# Side-chain replacements in a nanobody against the ATP synthase epsilon chain

A phenylalanine on a β-strand of the target, the ATP synthase epsilon chain from Planctomycetia, lies at the centre of the site studied here. Neighbouring strands, loops and a helix complete the site. The binder is a 122-residue nanobody (VHH), and both chains are numbered sequentially, not by an antibody scheme. Every structure and outcome below is a computational prediction, not a laboratory measurement.

Target sequence: MSDLRCVVVTPEQTELDVTADSITVPLFDGEMGILKGHSPLVGRLGYGALNVKNASQTDSYFIEGGFVQVSENVVSVLTDKLVPLSDITAQAASDAMQAALAMPMSKPEDTVVRTKAVSRAQAMTRVAG

Starting binder sequence: QVQLQESGGGLVQAGGSLRLSCAASGTTSIIDLMGWYRQAPGKEREFVATILVTGYTNYADSVKGRFTISRDNAKNTVYLQMNSLKPEDTAVYYCAVARLKDVLPLGEFDYWGQGTQVTVSS

Computed backbone of the complex, before any changes:
Amino acid sequence: MSDLRCVVVTPEQTELDVTADSITVPLFDGEMGILKGHSPLVGRLGYGALNVKNASQTDSYFIEGGFVQVSENVVSVLTDKLVPLSDITAQAASDAMQAALAMPMSKPEDTVVRTKAVSRAQAMTRVAG
Amino acid sequence: QVQLQESGGGLVQAGGSLRLSCAASGTTSIIDLMGWYRQAPGKEREFVATILVTGYTNYADSVKGRFTISRDNAKNTVYLQMNSLKPEDTAVYYCAVARLKDVLPLGEFDYWGQGTQVTVSS
Repeated sequence: MSDLRCVVVTPEQTELDVTADSITVPLFDGEMGILKGHSPLVGRLGYGALNVKNASQTDSYFIEGGFVQVSENVVSVLTDKLVPLSDITAQAASDAMQAALAMPMSKPEDTVVRTKAVSRAQAMTRVAG
Repeated sequence: QVQLQESGGGLVQAGGSLRLSCAASGTTSIIDLMGWYRQAPGKEREFVATILVTGYTNYADSVKGRFTISRDNAKNTVYLQMNSLKPEDTAVYYCAVARLKDVLPLGEFDYWGQGTQVTVSS
């Protein structure tokens, strides 16, 4: 039985390829924990933390959407950007929320863009330490 | 707007094979996630197989070893090779796709095909 692997790819490059004891992914509708032996899964990622635990160490990253597949102990994440969670400060979260709330709402498509920006800022607030 | 057209369905005897195709049109962008789902009468739609643009594949346990998903990125087309078919594989098979850059996710997939009937007789 293979070890659990976490592979994160962006359009530019492979950002992460490590073994793990457990992985937590931020699905668009809730967080999900993945352990060795997990059944096949495909999911859409929202905004939130990707946590990769190995022994007593947890490496955490902020995810801004994407996709996850789980197959034969490989958790494959495709996302636009992978940012260390330590870069998500309370000030950055506050700034992001202010910017999101200042976005226009005059057209129907503006509502979609603004909603994503608010959701992103809310997720940043939740993970800021 | 992406439009999906499935083909390759039909009637086949148990133990037989079929190959489904689904071509995506209305975009020149590469599609990041493509997959197949199926729905039997009176049942919920269920996952069959998915493939990422990177080539990573994923299969439902019920089809693993019998079905193979593949994609041709130049044609924006996904395929499902179905071998050793069983009566319980009888369903409408749907193609589904998603892109990283789509605006607001309403679910795992952004676009769905109309479906193609697969019937496996005993």

At the start, all three binder CDR loops and a little of the framework meet the target around that phenylalanine, F67. Each design makes one or more replacements in the template, meaning the best binder so far, and is compared with it.

Design 1. The replacements are D32F+L104F+G107R. Binder D32 in CDR1 rests on target F67 and L78. In CDR3, L104 lies against target helix residues V112 and K116, and G107 grazes target F28 and R44. Evaluation of the variant suggests far poorer binding, with no reliable pose. Added bulk, or a positive charge beside target R44, may be responsible, but the effects cannot be separated.

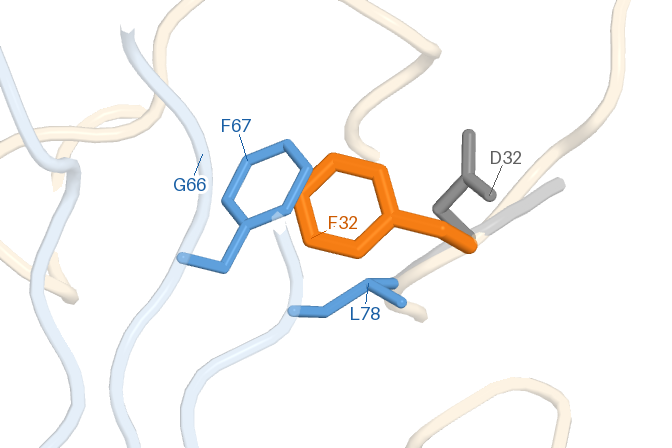
D32F overlaid on the template's pose near target G66, F67 and L78, with the old side chain gray, the new one orange and target residues blue. These views use one predicted model apiece and draw its polar contacts as dashes; the text goes by what most predictions agree on, which may be fewer bonds.

Design 2. I51S alters a CDR2 residue that only brushes target Q69. Next to the template, the variant is predicted to bind worse. Serine brushes Q69 too, but packing is lost elsewhere: binder D32 on target F67, binder L100 on target G66 and binder V103 on target V112. The isoleucine probably supports the nanobody's own fold and thereby positions the loops.

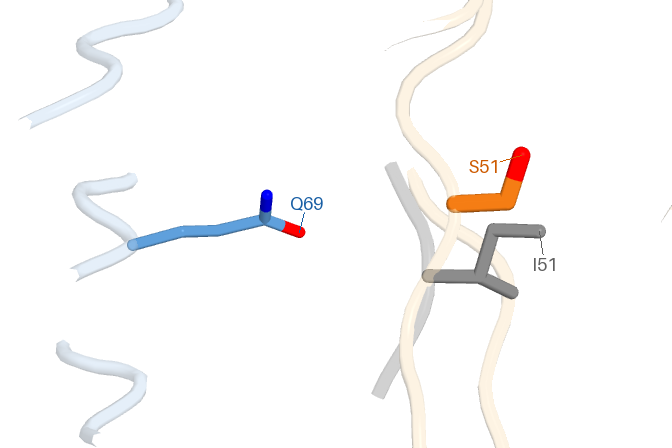
I51S beside target Q69.

Design 3. I51H+Y59R+F109Y changes three peripheral residues. Binder I51 and Y59 lightly touch target Q69 and P40, respectively, and F109 in CDR3 has no steady contact. With these replacements, the binder is expected to grip far more loosely, and no dependable pose emerges. Loss of the isoleucine may contribute, as in design 2, but the other replacements remain candidates.

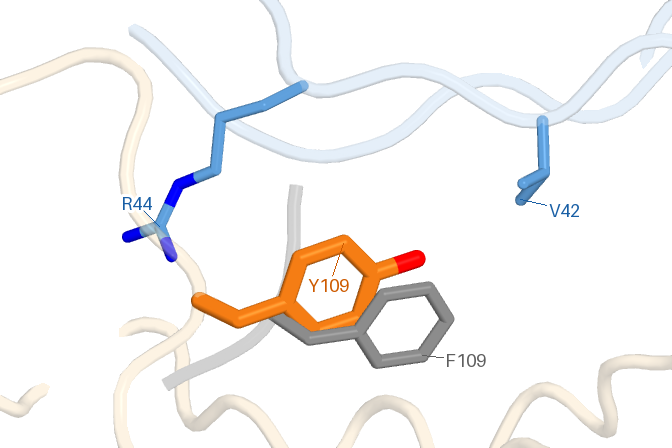
F109Y with target V42 and R44.

Design 4. A98F+P105V+E108Y lies wholly in CDR3, where the original residues pack against target F67, R44 and G43, respectively. Predicted affinity is much lower than the template's, and the binder cannot be placed with confidence. The new rings may crowd the strands, or removing proline may loosen the loop.

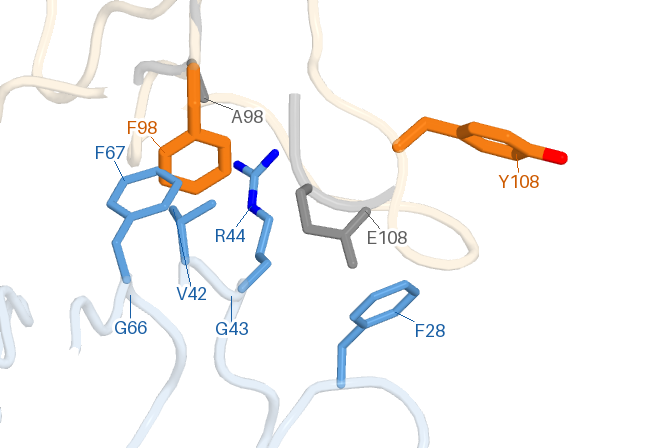
E108Y and A98F overlaid on the template's pose near target F28, V42, G43, R44 and F67.

Design 5. I51N returns to the binder isoleucine at the edge of target Q69. Modelling points to far poorer binding and yields no settled pose. Like serine, asparagine is polar, and it is probably a poor substitute for hydrophobic packing within the binder.

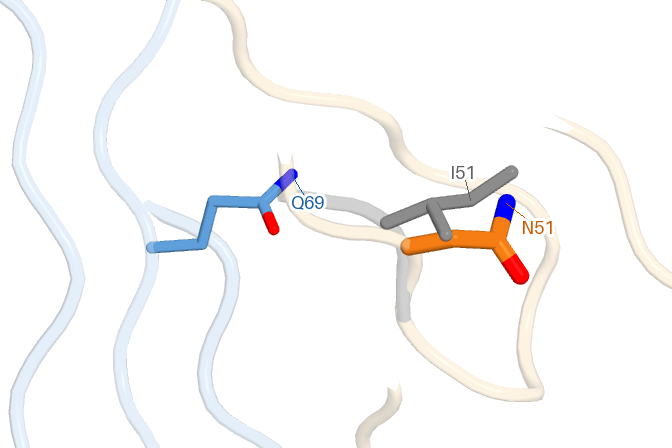
I51N beside target Q69.

Design 6. L100G removes a CDR3 side chain that packs against target P11, G66, F67, L78 and T79. Relative to the template, the variant is predicted to bind much worse, with no trustworthy pose. This single replacement suggests that the largely nonpolar patch needs to be covered, although glycine's flexibility may also unsettle the loop.

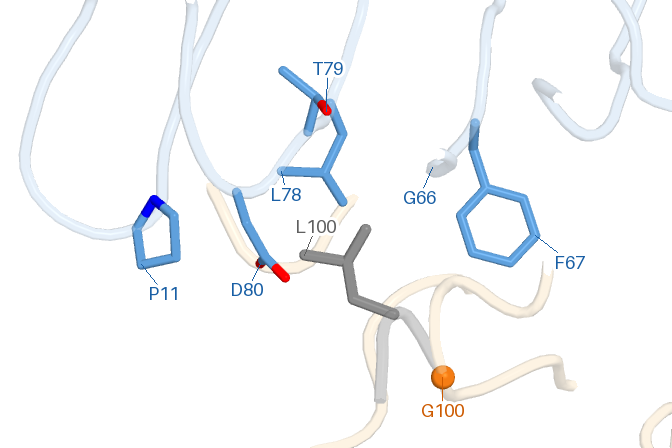
L100G with target P11, G66, F67, L78, T79 and D80.

Design 7. The replacements are D32R+Y56K+A98K. Binder D32 and A98 both touch target F67, while Y56 in CDR2 packs on target S76 and hydrogen-bonds through its backbone to target Q69. Once they are made, the modelled grip is far looser and the pose is undetermined. Long cationic side chains plausibly fit badly around F67 and near target R44, though none is tested alone.

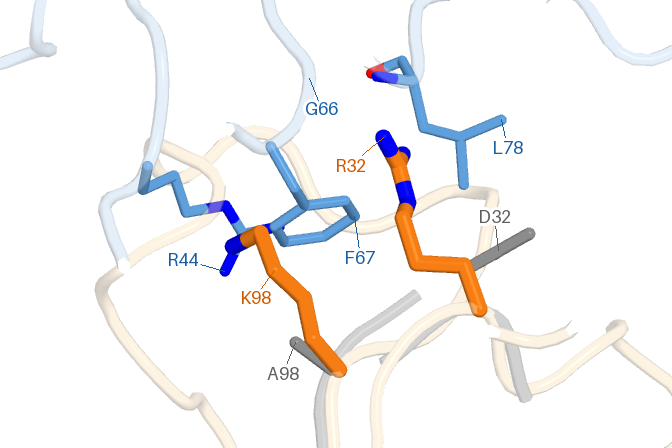
D32R and A98K overlaid on the template's pose near target R44, G66, F67 and L78.

Design 8. N58P replaces a CDR2 asparagine that hydrogen-bonds to the backbone of target L41 and lies against target Q69 and S71. Computed affinity falls far below the template's, and no convincing pose is found. Proline cannot reproduce the side-chain hydrogen bond and may also distort the binder's strand.

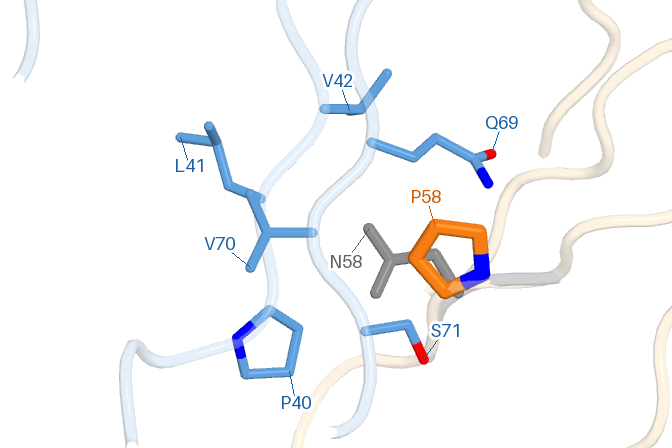
N58P overlaid on the template's pose near target P40, L41, V42, Q69 and S71.

Design 9. Y56T+L100W+F109Y alters the binder tyrosine at target Q69 and S76, the leucine on the target F67 patch, and a phenylalanine with no lasting contact. The calculation suggests far poorer binding and leaves the pose unresolved. Tryptophan may be too large for the leucine's place, but its effect is not isolated.

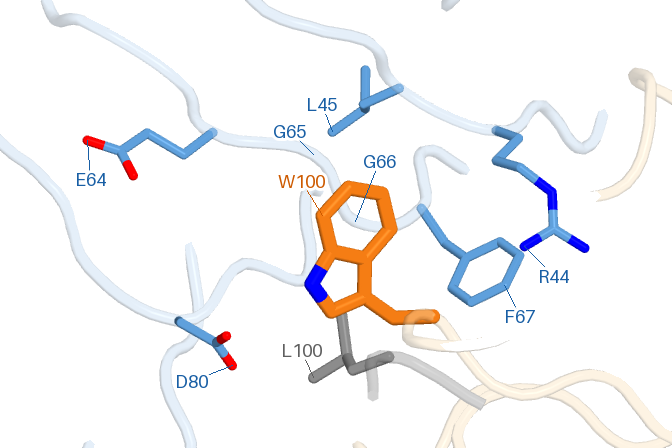
L100W with target R44, E64, G66, F67 and D80.

Design 10. Y56S shortens the binder residue that packs on target S76 and bonds through its backbone to target Q69. Next to the template, the variant is predicted to bind better. The backbone bond survives, the S76 packing goes, and binder L100 now reaches target D80. The ring thus appears dispensable, and removing it may let the binder settle differently. The lysine and threonine tried here came with other replacements, so they do not test this idea. Y56S enters the template.

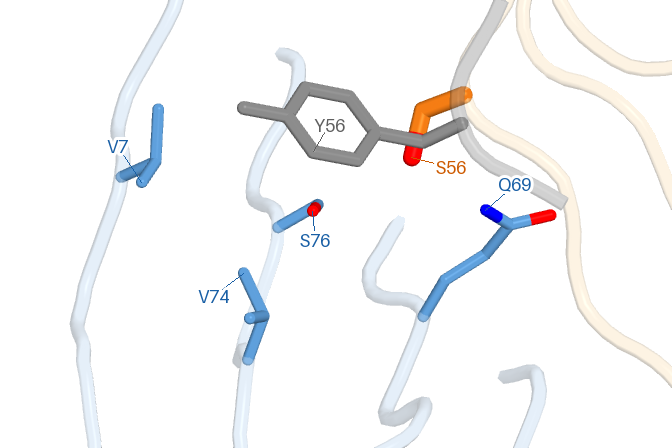
Y56S with target V7, Q69, V74 and S76.

Design 11. I51N is now made alongside S56, at a position that still only skims target Q69. The binder is expected to hold the target more loosely than the template does. Asparagine keeps the marginal contact and binder N58 gains target P40, but framework residues F47 and D61 lose their packing on target V42 and P40. The penalty is milder than in design 5 and again suggests a structural role for isoleucine.

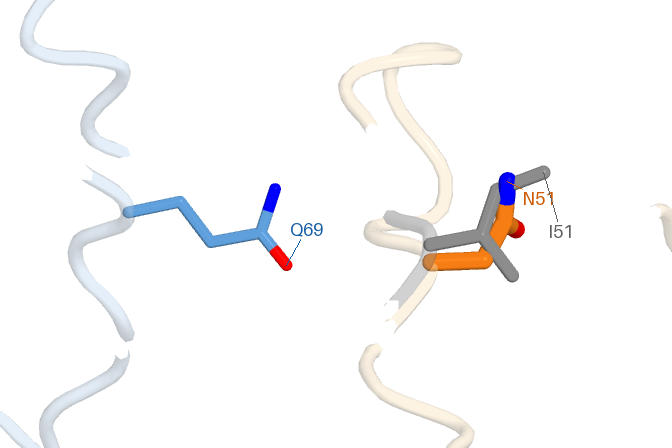
I51N beside target Q69, in the binder carrying S56.

Design 12. The replacements are L33F+L104M+P105E. Binder L33 in CDR1 packs on target V42 and F67, L104 now only grazes the target helix, and P105 rests on target F28 and R44. Predicted affinity is far lower, with no credible pose. Crowding at position 33 and loss of the proline's rigidity are both possible causes.

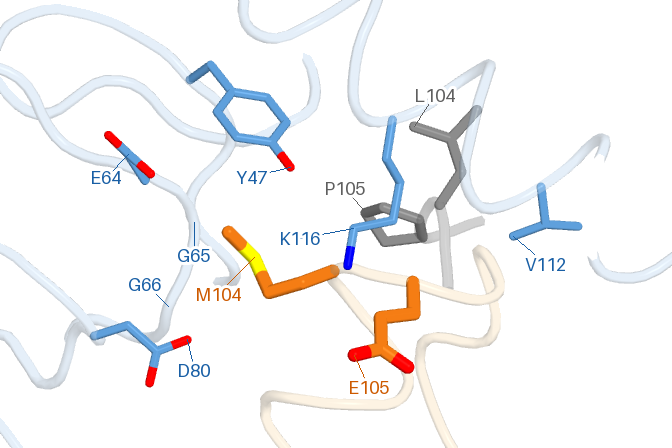
L104M and P105E overlaid on the template's pose near target Y47, E64, D80, V112 and K116.

Design 13. T50H+A98W+D110Q changes three contacts. Binder T50 in CDR2 packs on target V42 and hydrogen-bonds to target Q69, A98 touches target F67, and D110 in CDR3 forms a salt bridge with target R44. Modelling indicates far poorer binding and no well-defined pose. Rings replace small side chains and the salt bridge's negative charge disappears, and either change could account for the result.

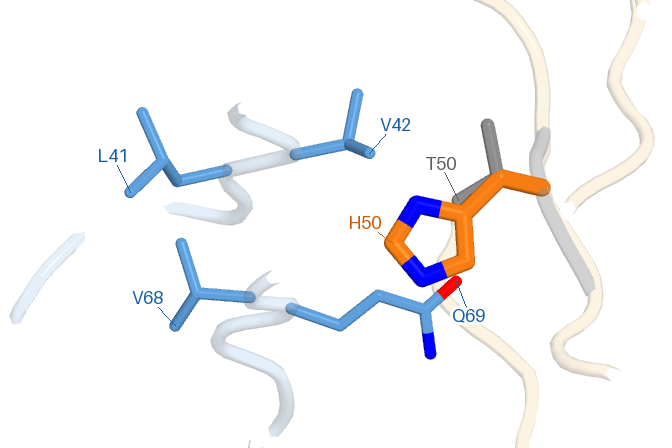
T50H overlaid on the template's pose near target L41, V42, V68 and Q69.

Design 14. D32N exchanges acid for amide at the binder residue lying on target F67 and L78. Compared with the template, the variant is predicted to bind far worse. Asparagine packs on the same residues, so the contacts do not explain the loss. The carboxylate, also absent from the earlier phenylalanine and arginine variants, may matter for loop shape or overall electrostatics.

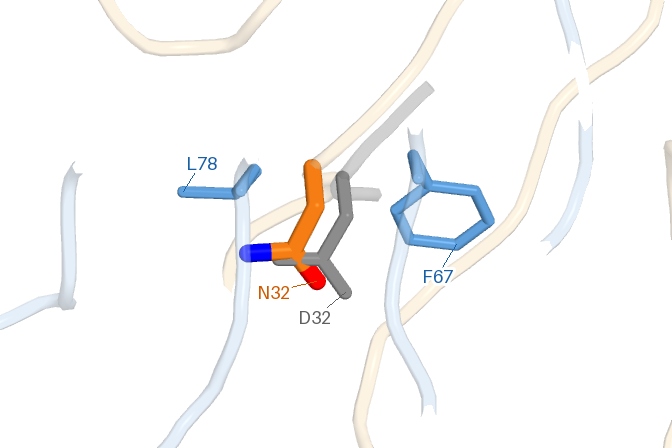
D32N with target F67 and L78.

Design 15. V103G removes a CDR3 side chain that packs on target V112 in the helix. Once it is made, the expected grip is far looser. Glycine makes only glancing contact with target R44 and V112, and binder L100 loses target D80. Valine probably helps hold the loop's shape as well as supplying nonpolar contact.

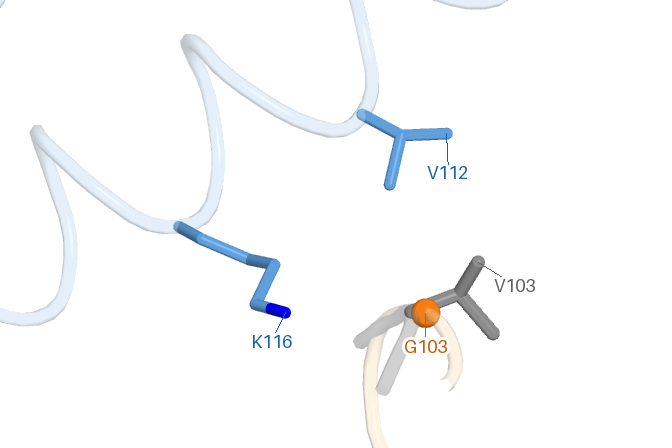
V103G with target V112 and K116.

Design 16. L106V trims a CDR3 residue that just reaches target F28. Predicted affinity is higher than the template's. Valine touches F28 just as lightly, but binder K101 gains a salt bridge to target D80, and the backbones of binder V103 and G107 hydrogen-bond to target K116 and R44, respectively. V103 loses its packing on target V112. The shorter, β-branched side chain may favor a loop conformation that aligns these polar groups. L106V joins the template.

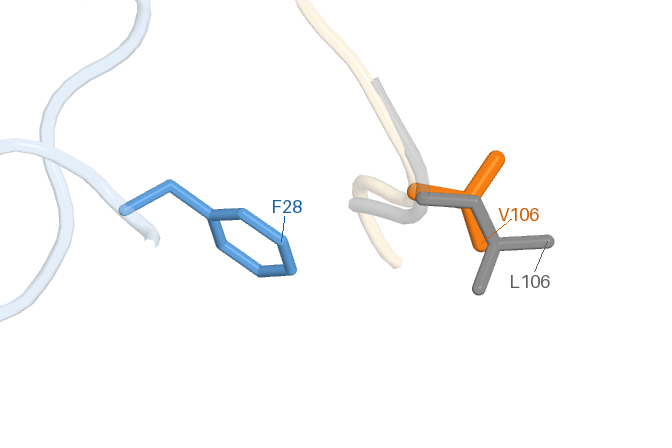
L106V beside target F28.

Design 17. The replacements are Y59H+R99N+L100M. Binder Y59 grazes target P40, and R99 bonds through its backbone to target R44. L100 at this stage packs on target F67 and D80, with a backbone bond to target K116. Evaluation suggests better binding. H59 and N99 keep their predecessors' contacts, M100 adds target P11, G66, L78 and T79, and binder S56 gains a hydrogen bond to target Q69. Flexible methionine may fill the patch better, and losing arginine may ease repulsion near target R44, but neither can be credited alone. All three replacements are retained.

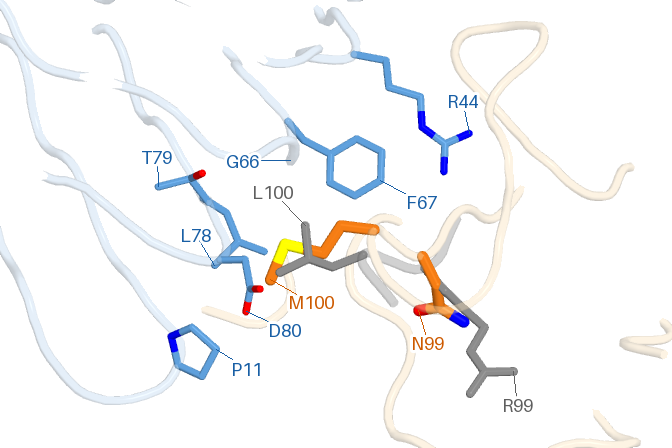
L100M and R99N with target P11, R44, G66, F67, L78, T79 and D80.

The best binder overall is design 17, which carries Y56S+Y59H+R99N+L100M+L106V. It is predicted to bind far better than the starting nanobody, and its interface is modelled with confidence.

Final binder sequence: QVQLQESGGGLVQAGGSLRLSCAASGTTSIIDLMGWYRQAPGKEREFVATILVTGSTNHADSVKGRFTISRDNAKNTVYLQMNSLKPEDTAVYYCAVANMKDVLPVGEFDYWGQGTQVTVSS

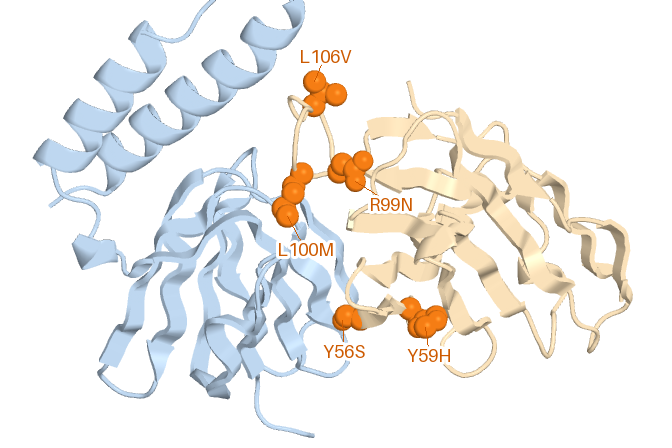
The final complex, with the target pale blue, the binder pale orange and side chains that differ from the start shown as orange spheres.

The predictions favor a binder that covers the target patch around F67 and L78 with a medium-sized nonpolar side chain at position 100, either leucine or, in the best combination, methionine. Binder D32, L33 and A98 complete the packing on F67, and position 32 favors aspartate even over asparagine. Along target L41, Q69 and S76, the preferred CDR2 has compact hydrogen-bonding residues, T50, S56 and N58, with hydrophobic I51 as a likely internal support. In CDR3, valines are favored at 103 and 106. That loop pairs binder D110 with target R44 and binder K101 with target D80, and it offers backbone hydrogen bonds to target R44 and K116.

The predictions disfavor glycine at binder position 100 or 103, proline at 58 and polar residues at 51. Combinations that put aromatic or long cationic side chains at 32, 33 or 98, beside target F67, also fare badly, although their individual effects remain unresolved.